# Designing a minibinder against a Bradyrhizobium PAS domain protein

The target is a PAS domain-containing protein from Bradyrhizobium sediminis, and the sequence used may represent just one domain. The site combines a helical stretch with neighbouring loops and strands, mixing hydrophobic patches with charged side chains.

Target sequence: MDGFPVRYHDQFTSQGMRCVQQVSLLKLWERLRGSQELPQFSTLAAEDISRSVDKLSICEVVDTGSEPRFRIVKSGAQFERMYPERRVGQFLDETLSPAIRDQALEHYRRVVAIRQPSFSFTAVRKDDGPIIRYERLLLPFACDGSHVGRIVGVITLFSEENGFDASDVTSGQIIEL

Starting binder, 67 residues: MDLDEQLERIKDAALESDEDPDVIGFAALRRAKEKGLLSSRERRFMAVNYLFPTEEEADRALAEVDE

Co-folded model of the target and the binder:
């Protein structure tokens, strides 16, 4: 462990998730899943996610024979503000900042393994700047079988202080609260 | 403070309700203002970060509730 704890909340009613839009998307995931182990990505309509599009990322899970890689297939404006060089078609490990890369990849890999929604939050701060709360909900989907083929990620970034620069998240350090 | 309490209350309502998320968000803002539970700044913080999908929609909702 590199000294910066990361907490994962795997339950739909976990104490960490408070965003109504994330709760709404989690409930949608459950409806699409029904009695199956995973919902099929093909049942997720563009209308279902249109209101969250700015905060949403969709990745294809690419099996490499060892650790999976995650190819970006859709990226919302919030991610582009955080990562101006980010492009559809790239892998997450190529776009994530060093500060959050390991934490984010671990969370994506966890979702592939548990095959259930997972929520994570961390705190980030650059120098003496505001503490930024970074919340991520990951929703796994199957594409044509029982394996996780797509992951829909929804983020919320905020600070209790006035304003912050999105680049402070990517150049800052994860802190323990 | 009252903000943390209101956020937990809203999360519980969203989990238990079949209501449209927008209805839940408006109700939360209206209740917080009418009962004096949150300041104008706190209501905006809640609307932007927790209740509505965009800042534009949050500000529109706040304008309607705050008059």
């Amino acid at each position: 462990m590199d000294g910066f704890p990361v907490r994962y909340h795997d339950q739909f009613t976990s104490q960490g998730m408070r965003c109504v839009q994330q709760v709404s998307l989690l409930k949608l995931w459950e409806r699409l899943r029904g009695s199956q182990e995973l919902p099929q990505f093909s049942t997720l309509a563009a209308e279902d996610i249109s209101r969250s599009v700015d905060k949403l990322s969709i990745c294809e899970v690419v099996d490499t024979g060892s650790e999976p890689r995650f190819r970006i297939v859709k990226s919302g404006a919030q991610f582009e503000r955080m990562y101006p060089e980010r492009r559809v078609g790239q892998f997450l490990d190529e776009t994530l900042s060093p500060a959050i890369r390991d934490q984010a990849l671990e969370h994506y890999r966890r979702v592939v393994a548990i095959r259930q929604p997972s929520f994570s939050f961390t705190a980030v701060r650059k120098d003496d700047g505001p503490i930024i709360r970074y919340e991520r909900l990951l929703l796994p989907f199957a594409c044509d079988g029982s394996h996780v083929g797509r992951i829909v990620g929804v983020i919320t970034l905020f600070s209790e202080e006035n304003g912050f620069d999105a680049s402070d998240v990517t150049s800052g350090q994860i802190i323990e609260l | 403070m009252d903000l943390d309490e209101q956020l937990e209350r809203i999360k519980d309502a969203a989990l238990e309700s079949d209501e449209d998320p927008d209805v839940i968000g408006f109700a939360a803002l209206r209740r917080a203002k009418e009962k004096g539970l949150l300041s104008s700044r706190e209501r905006r913080f809640m609307a932007v970060n927790y209740l509505f999908p965009t800042e534009e929609e949050a500000d529109r909702a706040l304008a309607e509730v705050d008059e």

All structures and binding effects described here are inferred by computation, and none has been observed experimentally.

The binder's first helix lies along target Arg18, Val23 and Lys27. Its third helix meets target Phe158 and Val20, and the loop after it reaches Gln21 and Arg51. Each variant is made from and compared with the reference, the best design so far, and substitutions always refer to the binder.

## Across the binding face

With L7F + A14Q + N49W + P53W, computed binding goes down sharply. Binder Leu7, Ala14 and Asn49 rest on target Arg18, Val23 and Phe158 respectively, and Pro53 on Gln21 and Arg51. Enlarging all four leaves no reliable pose, perhaps through crowding, though no single substitution can be blamed.

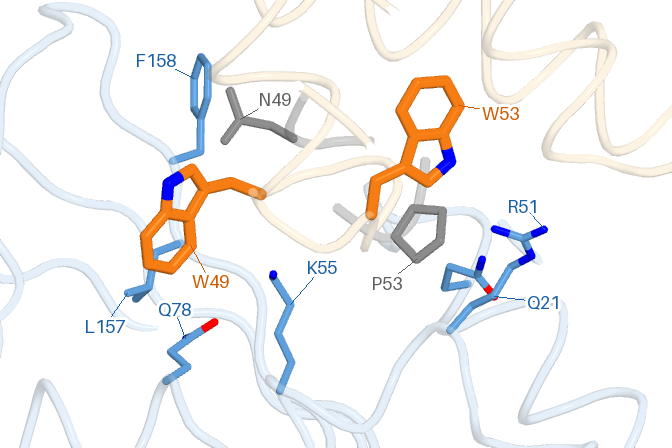
N49W and P53W near target Gln21, Arg51 and Phe158, with old side chains in gray, new ones in orange and target residues in blue. Throughout, dashed lines are the polar contacts of just the one model drawn; only those that persist from model to model count as bonds in the text.

K11I + Y50D is expected to be a far weaker binder, and its placement is uncertain. In the reference, Lys11 lies against target Met17 and Arg18, while Tyr50 covers Arg18, Cys19 and Phe158. Aspartate would give up that aromatic surface and bring negative charge near target Glu135, although the shorter Ile11 may also contribute.

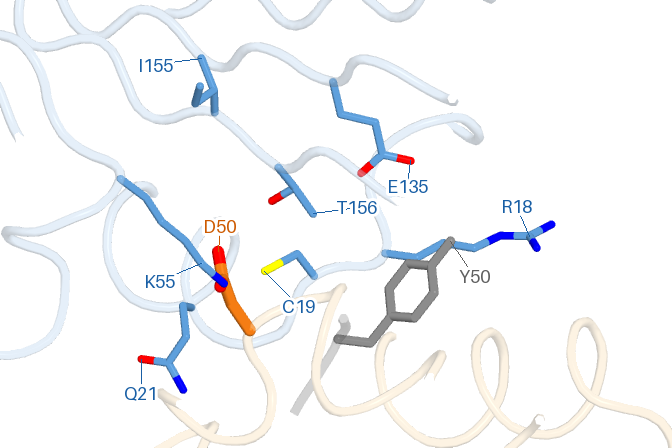
Y50D overlaid on the reference pose, near target Arg18, Cys19 and Glu135.

L15I + S17T + F45L + F52L leaves predicted affinity about level. Binder position 15 trades target Thr13 and Val23 for Ser14 and a backbone hydrogen bond to Lys27, and Thr17 keeps the serine's bond to Lys27. Leu45 only grazes target Phe158 and Glu160, where phenylalanine made firm contact, and position 52 stays peripheral. Gains elsewhere, including a hydrogen bond from binder Tyr50 to target Glu135, may offset the losses. The starting design remains the reference.

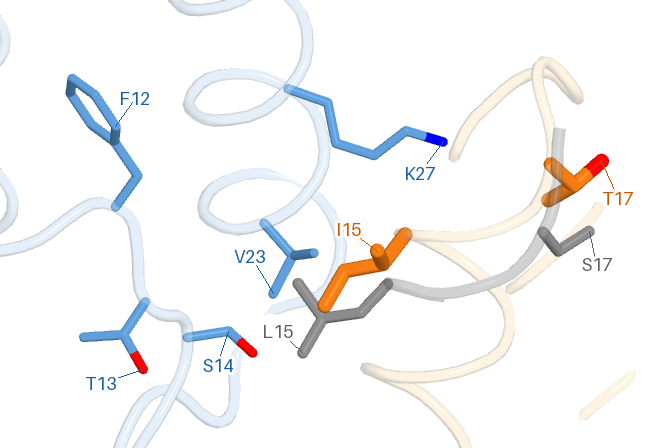
L15I and S17T beside target Ser14, Val23 and Lys27.

Predicted affinity rises with I10V + G25S, and both substitutions are carried forward. Binder Val10 brushes target Val20 much as isoleucine did, and Ser25 adds a faint touch there that glycine lacked. Such small contact changes do not explain the gain; a subtle adjustment of the binder's own packing is possible.

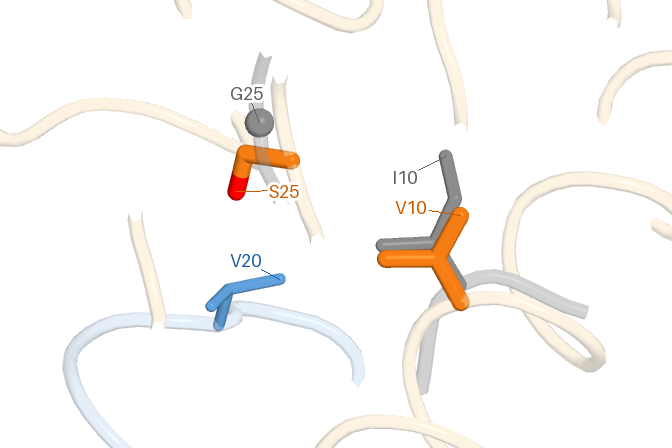
I10V and G25S around target Val20.

## The third helix and the loop near target Arg51

A14S + S25T + P53E + E57G is far inferior by the score and yields no dependable complex. In the reference, Ala14 sits on target Val23, Ser25 skims Val20, and Glu57 forms a salt bridge with Arg51. Pro53 contacts target Gln21 and Arg51 while its backbone hydrogen-bonds to Lys55. Losing the proline ring and the Glu57 charge could undo this edge of the interface, but the four effects cannot be separated.

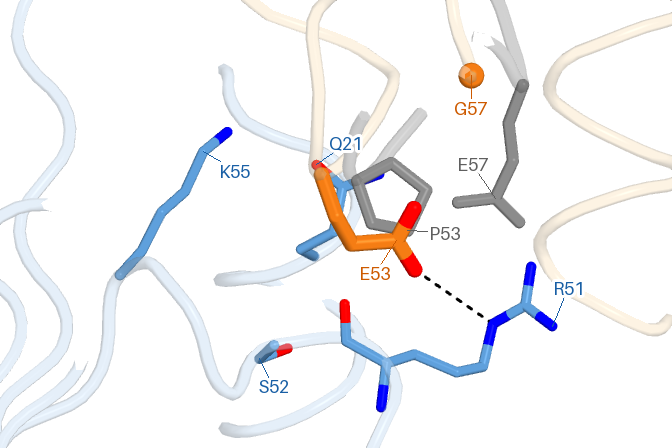
P53E and E57G near target Gln21, Arg51 and Lys55.

P53L alone makes predicted affinity fall steeply, with no well-defined pose. Leucine is nonpolar enough to cover target Gln21 and the stem of Arg51, but it is larger than proline and does not restrain the backbone. Either difference could disturb the loop.

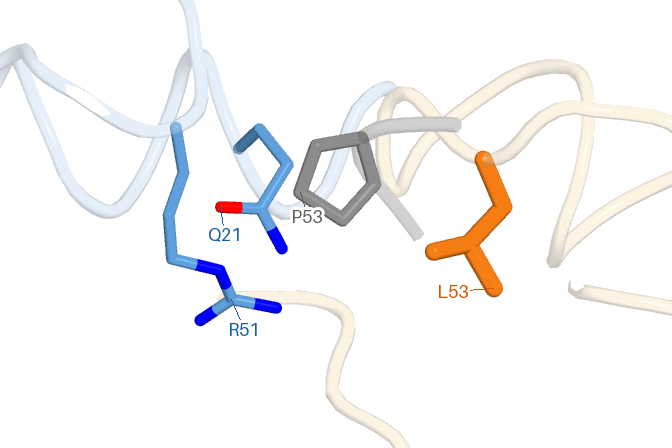
P53L overlaid on the reference pose, beside target Gln21 and Arg51.

Computed binding also goes down heavily for F52I, which cannot be placed with confidence. Binder Phe52 has only a glancing contact with target Gln21, so lost contact is an unlikely cause. Leucine was tolerated here alongside other substitutions, suggesting that isoleucine's branching close to the backbone suits this loop poorly.

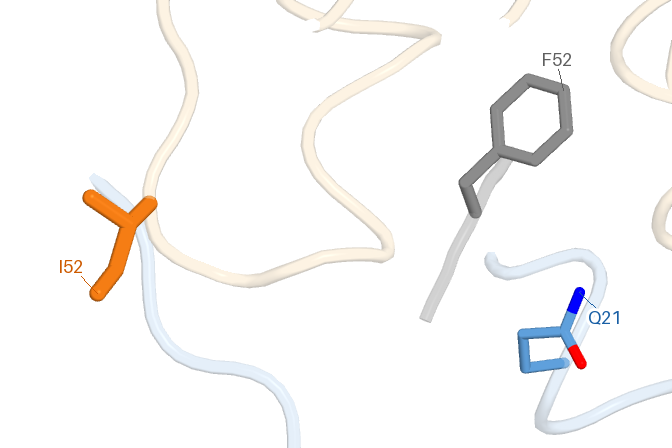
F52I overlaid on the reference pose, next to target Gln21.

The N49L variant is expected to be a much weaker binder. Asn49 lies against target Phe158, which might seem to invite a hydrophobic partner, yet leucine gives no credible pose. The small polar amide may fit better or help shape the end of the binder's third helix; the contacts do not settle this.

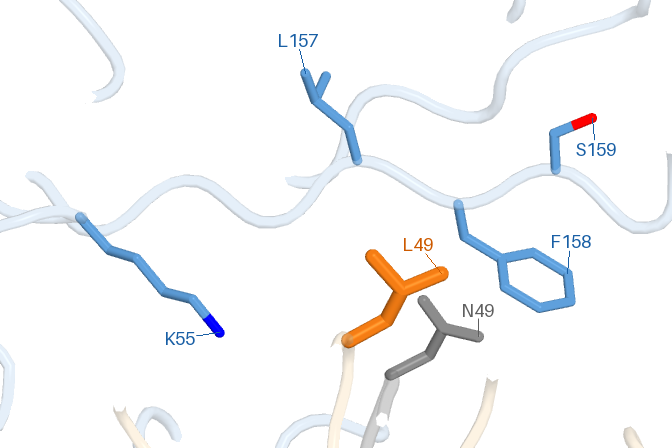
N49L near target Lys55, Leu157 and Phe158.

For P53A, predicted affinity falls a long way, and the binding mode again becomes uncertain. Alanine is too small for crowding to be a plausible cause. Since both smaller and larger replacements fare badly, proline's ring probably matters in itself, holding the loop against target Gln21, Arg51 and Lys55.

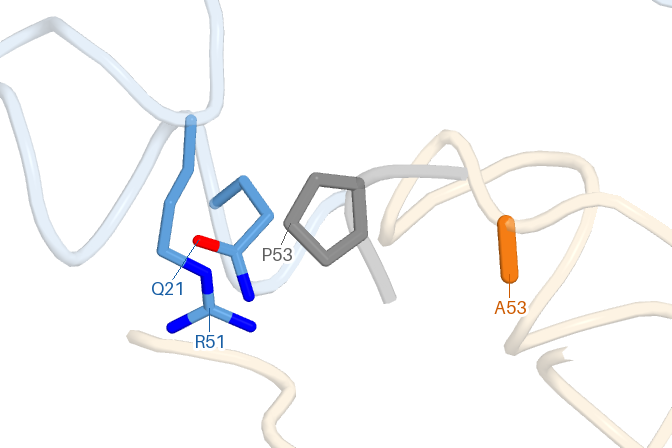
P53A overlaid on the reference pose, beside target Gln21 and Arg51.

## The first helix and the Phe158 patch

K11R is superior by the score and becomes the reference. Binder Lys11 had hydrogen-bonded to target Ser14 and lain against Ser14 and Arg18. Arginine preserves that packing and bonds to the backbones of both Ser14 and Met17. Its guanidinium group offers several donors at once, which likely suits the exposed carbonyls of this stretch.

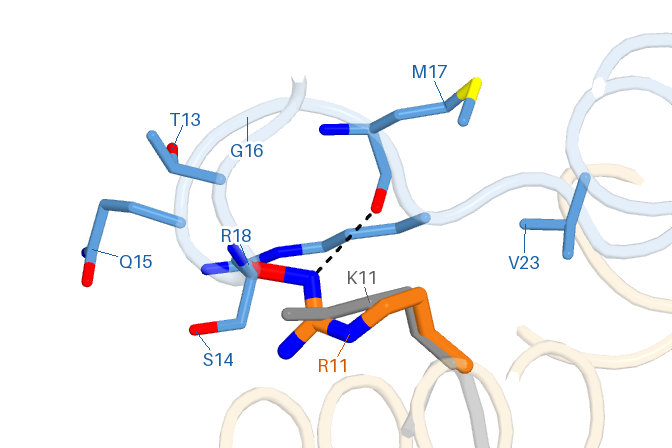
K11R among target Ser14, Met17 and Arg18.

Under L15I + D22Y + Y50R + E57L, computed binding goes down markedly. Binder Arg50 keeps the backbone bond with target Val20 and gains a salt bridge to Glu135, but leaves Cys19. Ile15 moves from target Val23 to Phe12, and binder Arg11 loses Ser14. Tyr22 and Leu57 remove both existing salt bridges to target Arg51, although binder Asp20 forms a new one. The new charge pairs apparently do not repay the combined losses.

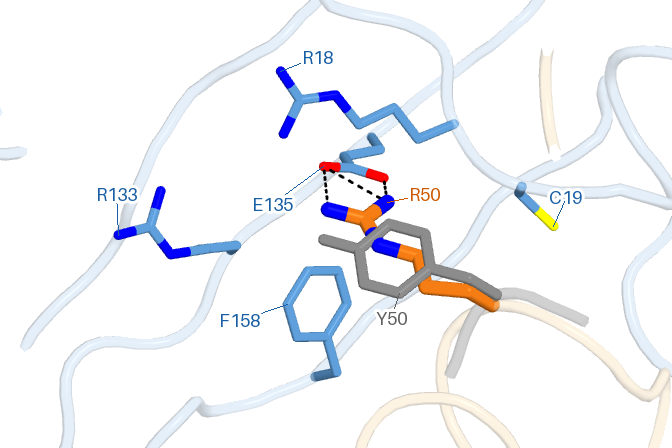
Y50R near target Arg18, Glu135 and Phe158.

L15P + E16R + S17T + D22E is expected to be a far weaker binder, with no trustworthy pose. In the reference, Leu15 covers target Val23, the backbones of Leu15 and Ser17 bond to Lys27, Asp22 pairs with Arg51, and Glu16 has no lasting contact. Proline could distort the helix end that presents those backbone groups, making it the likeliest, though unproven, cause.

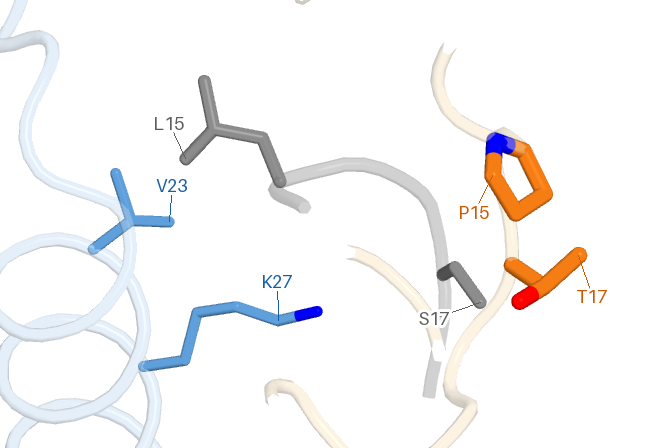
L15P and S17T overlaid on the reference pose, by target Val23 and Lys27.

Predicted affinity falls with D2T + E8D + L15F + F45E, despite several added contacts. Binder Asp8 forms a salt bridge with target Arg18, which Glu8 only skimmed, and Phe15 extends from Val23 to Met17 and Leu26. Position 2 stays clear of the target. Glu45, however, gives up the aromatic packing on target Phe158 and Glu160 and puts a like charge near the latter, which may outweigh the gains.

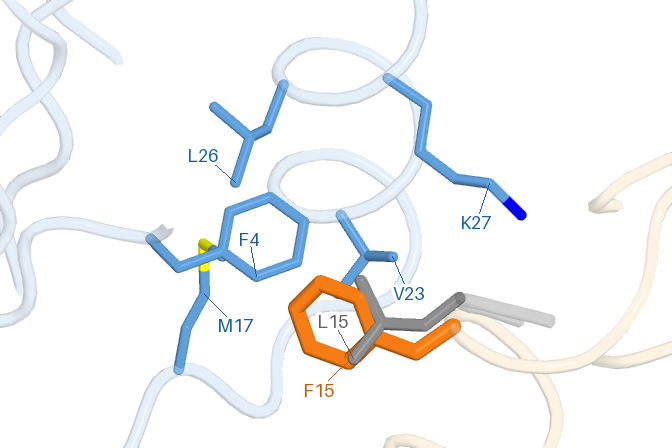
L15F against target Met17, Val23 and Leu26.

On its own, F45Y is inferior by the score. Tyrosine lies on target Phe158 and Glu160 just as phenylalanine does, so the contacts offer no clear explanation. The added hydroxyl may shed water without finding a partner.

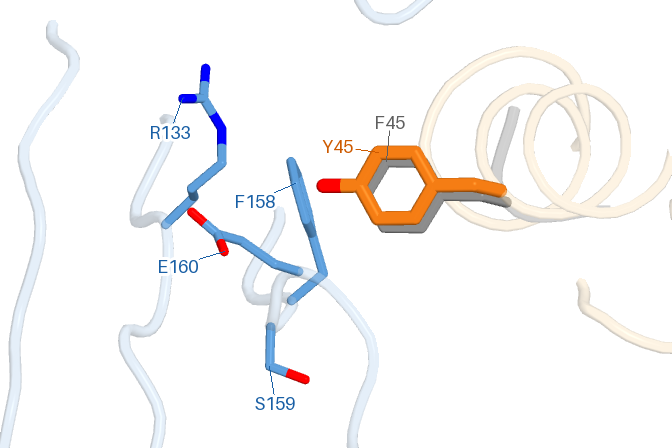
F45Y beside target Phe158 and Glu160.

Computed binding goes up with E8D + L15Y + F45Y + E57D, and all four enter the reference. Binder Tyr15 keeps leucine's Val23 contact and backbone bond to Lys27, then adds packing on target Lys27 and Glu30 and a hydrogen bond to Glu30. Asp8 bridges to target Arg18, Asp57 maintains the Arg51 bridge, and Tyr45 stays on Phe158 and Glu160. Tyr15 is an attractive explanation, but no variant isolates it. F45Y was unfavorable alone and may simply be carried by the others.

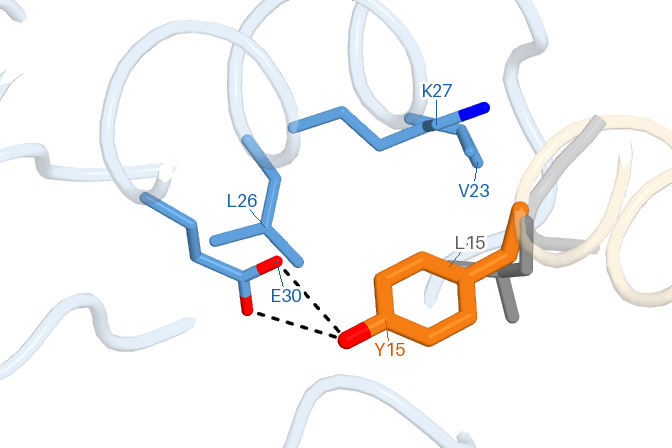
L15Y alongside target Val23, Lys27 and Glu30.

## Around target Lys27 and Glu30

S17G causes predicted affinity to fall sharply and leaves the pose unresolved. Binder Ser17 bonds to target Lys27 through its backbone, which glycine could do in principle, as threonine did earlier. Glycine's flexibility probably loosens the loop that positions this bond.

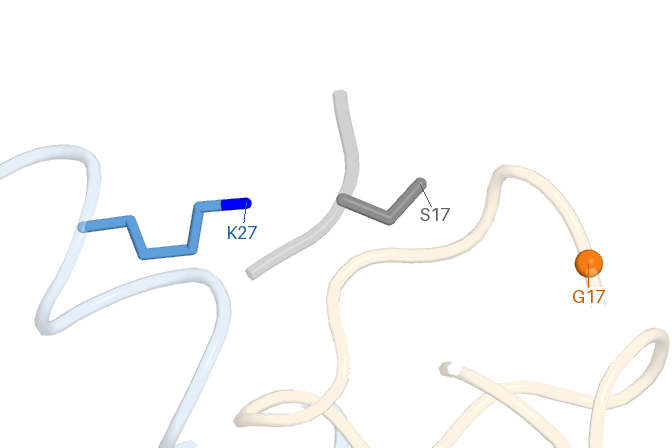
S17G overlaid on the reference pose, near target Lys27.

With Y15K + D57E, the design is expected to be a much weaker binder. The pose shifts, Lys15 retains none of tyrosine's contacts with target Val23, Lys27 and Glu30, and binder Arg11 loses its bond to the Met17 backbone. Glu57 still pairs with target Arg51, as in earlier references, so suspicion rests on the lysine, which lacks a ring and may be repelled by Lys27.

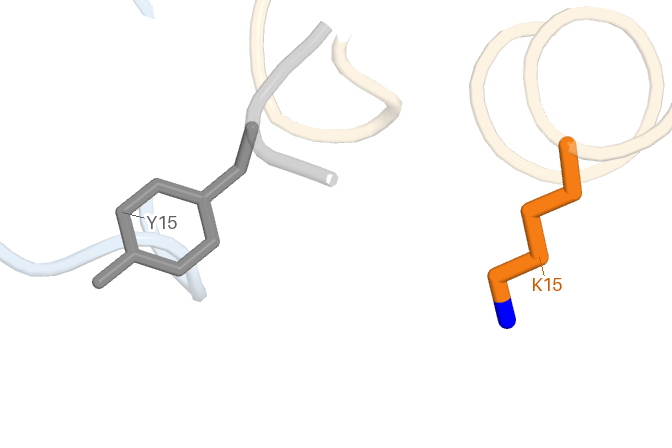
Y15K, with the previous binder overlaid on the new pose and no target residue close enough to draw.

Y15E + S17G is far inferior by the score, without a reliable pose. Glutamate would replace the ring lying on target Val23 and Lys27 with a negative charge near Glu30. Because S17G is already very damaging alone, this variant says little about Glu15 itself.

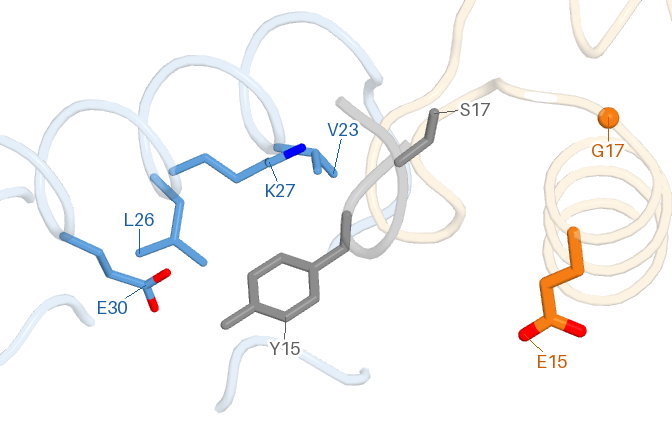
Y15E and S17G overlaid on the reference pose, near target Val23, Lys27 and Glu30.

## The interface as a whole

The best design carries E8D + I10V + K11R + L15Y + G25S + F45Y + E57D. It is expected to be a far stronger binder than the starting design, and its interface is modelled with confidence.

Final sequence: MDLDEQLDRVRDAAYESDEDPDVISFAALRRAKEKGLLSSRERRYMAVNYLFPTEEDADRALAEVDE

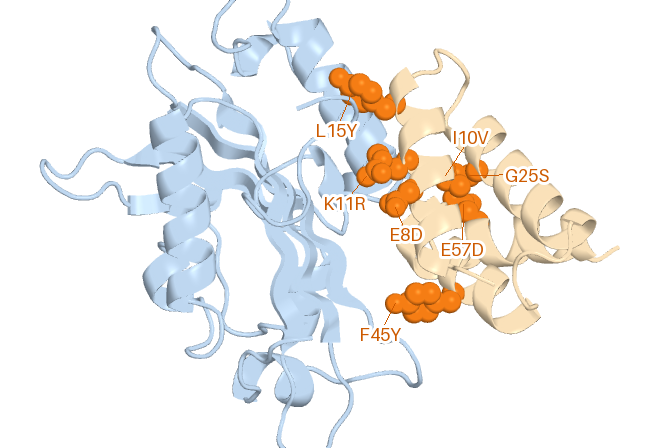
The final complex, with the target in pale blue, the binder in pale orange and side chains that differ from the start as orange spheres.

Along the binder's first helix, the predictions favor acidic residues at 4 and 8 and leucine at 7 around target Arg18, with arginine at 11 to reach the Met17 backbone. They retain a small Ala14 against target Val23 and favor tyrosine at 15, spanning Val23, Lys27 and Glu30. Serine at 17, or possibly threonine, supports the backbone bond to Lys27.

On the other side, the predictions favor aromatic residues at binder positions 45 and 50 and asparagine at 49 around target Phe158, with the backbone of 50 bonded to Val20. Pro53 holds the loop against target Gln21 and Arg51, while acids at 22 and 57 pair with Arg51.

The clearest things to avoid are replacing Pro53 and introducing glycine at 17, leucine at 49 or isoleucine at 52. Combined variants also argue, less directly, against proline or lysine at 15, charged residues at 45 or 50, and removing the acids that face target Arg51.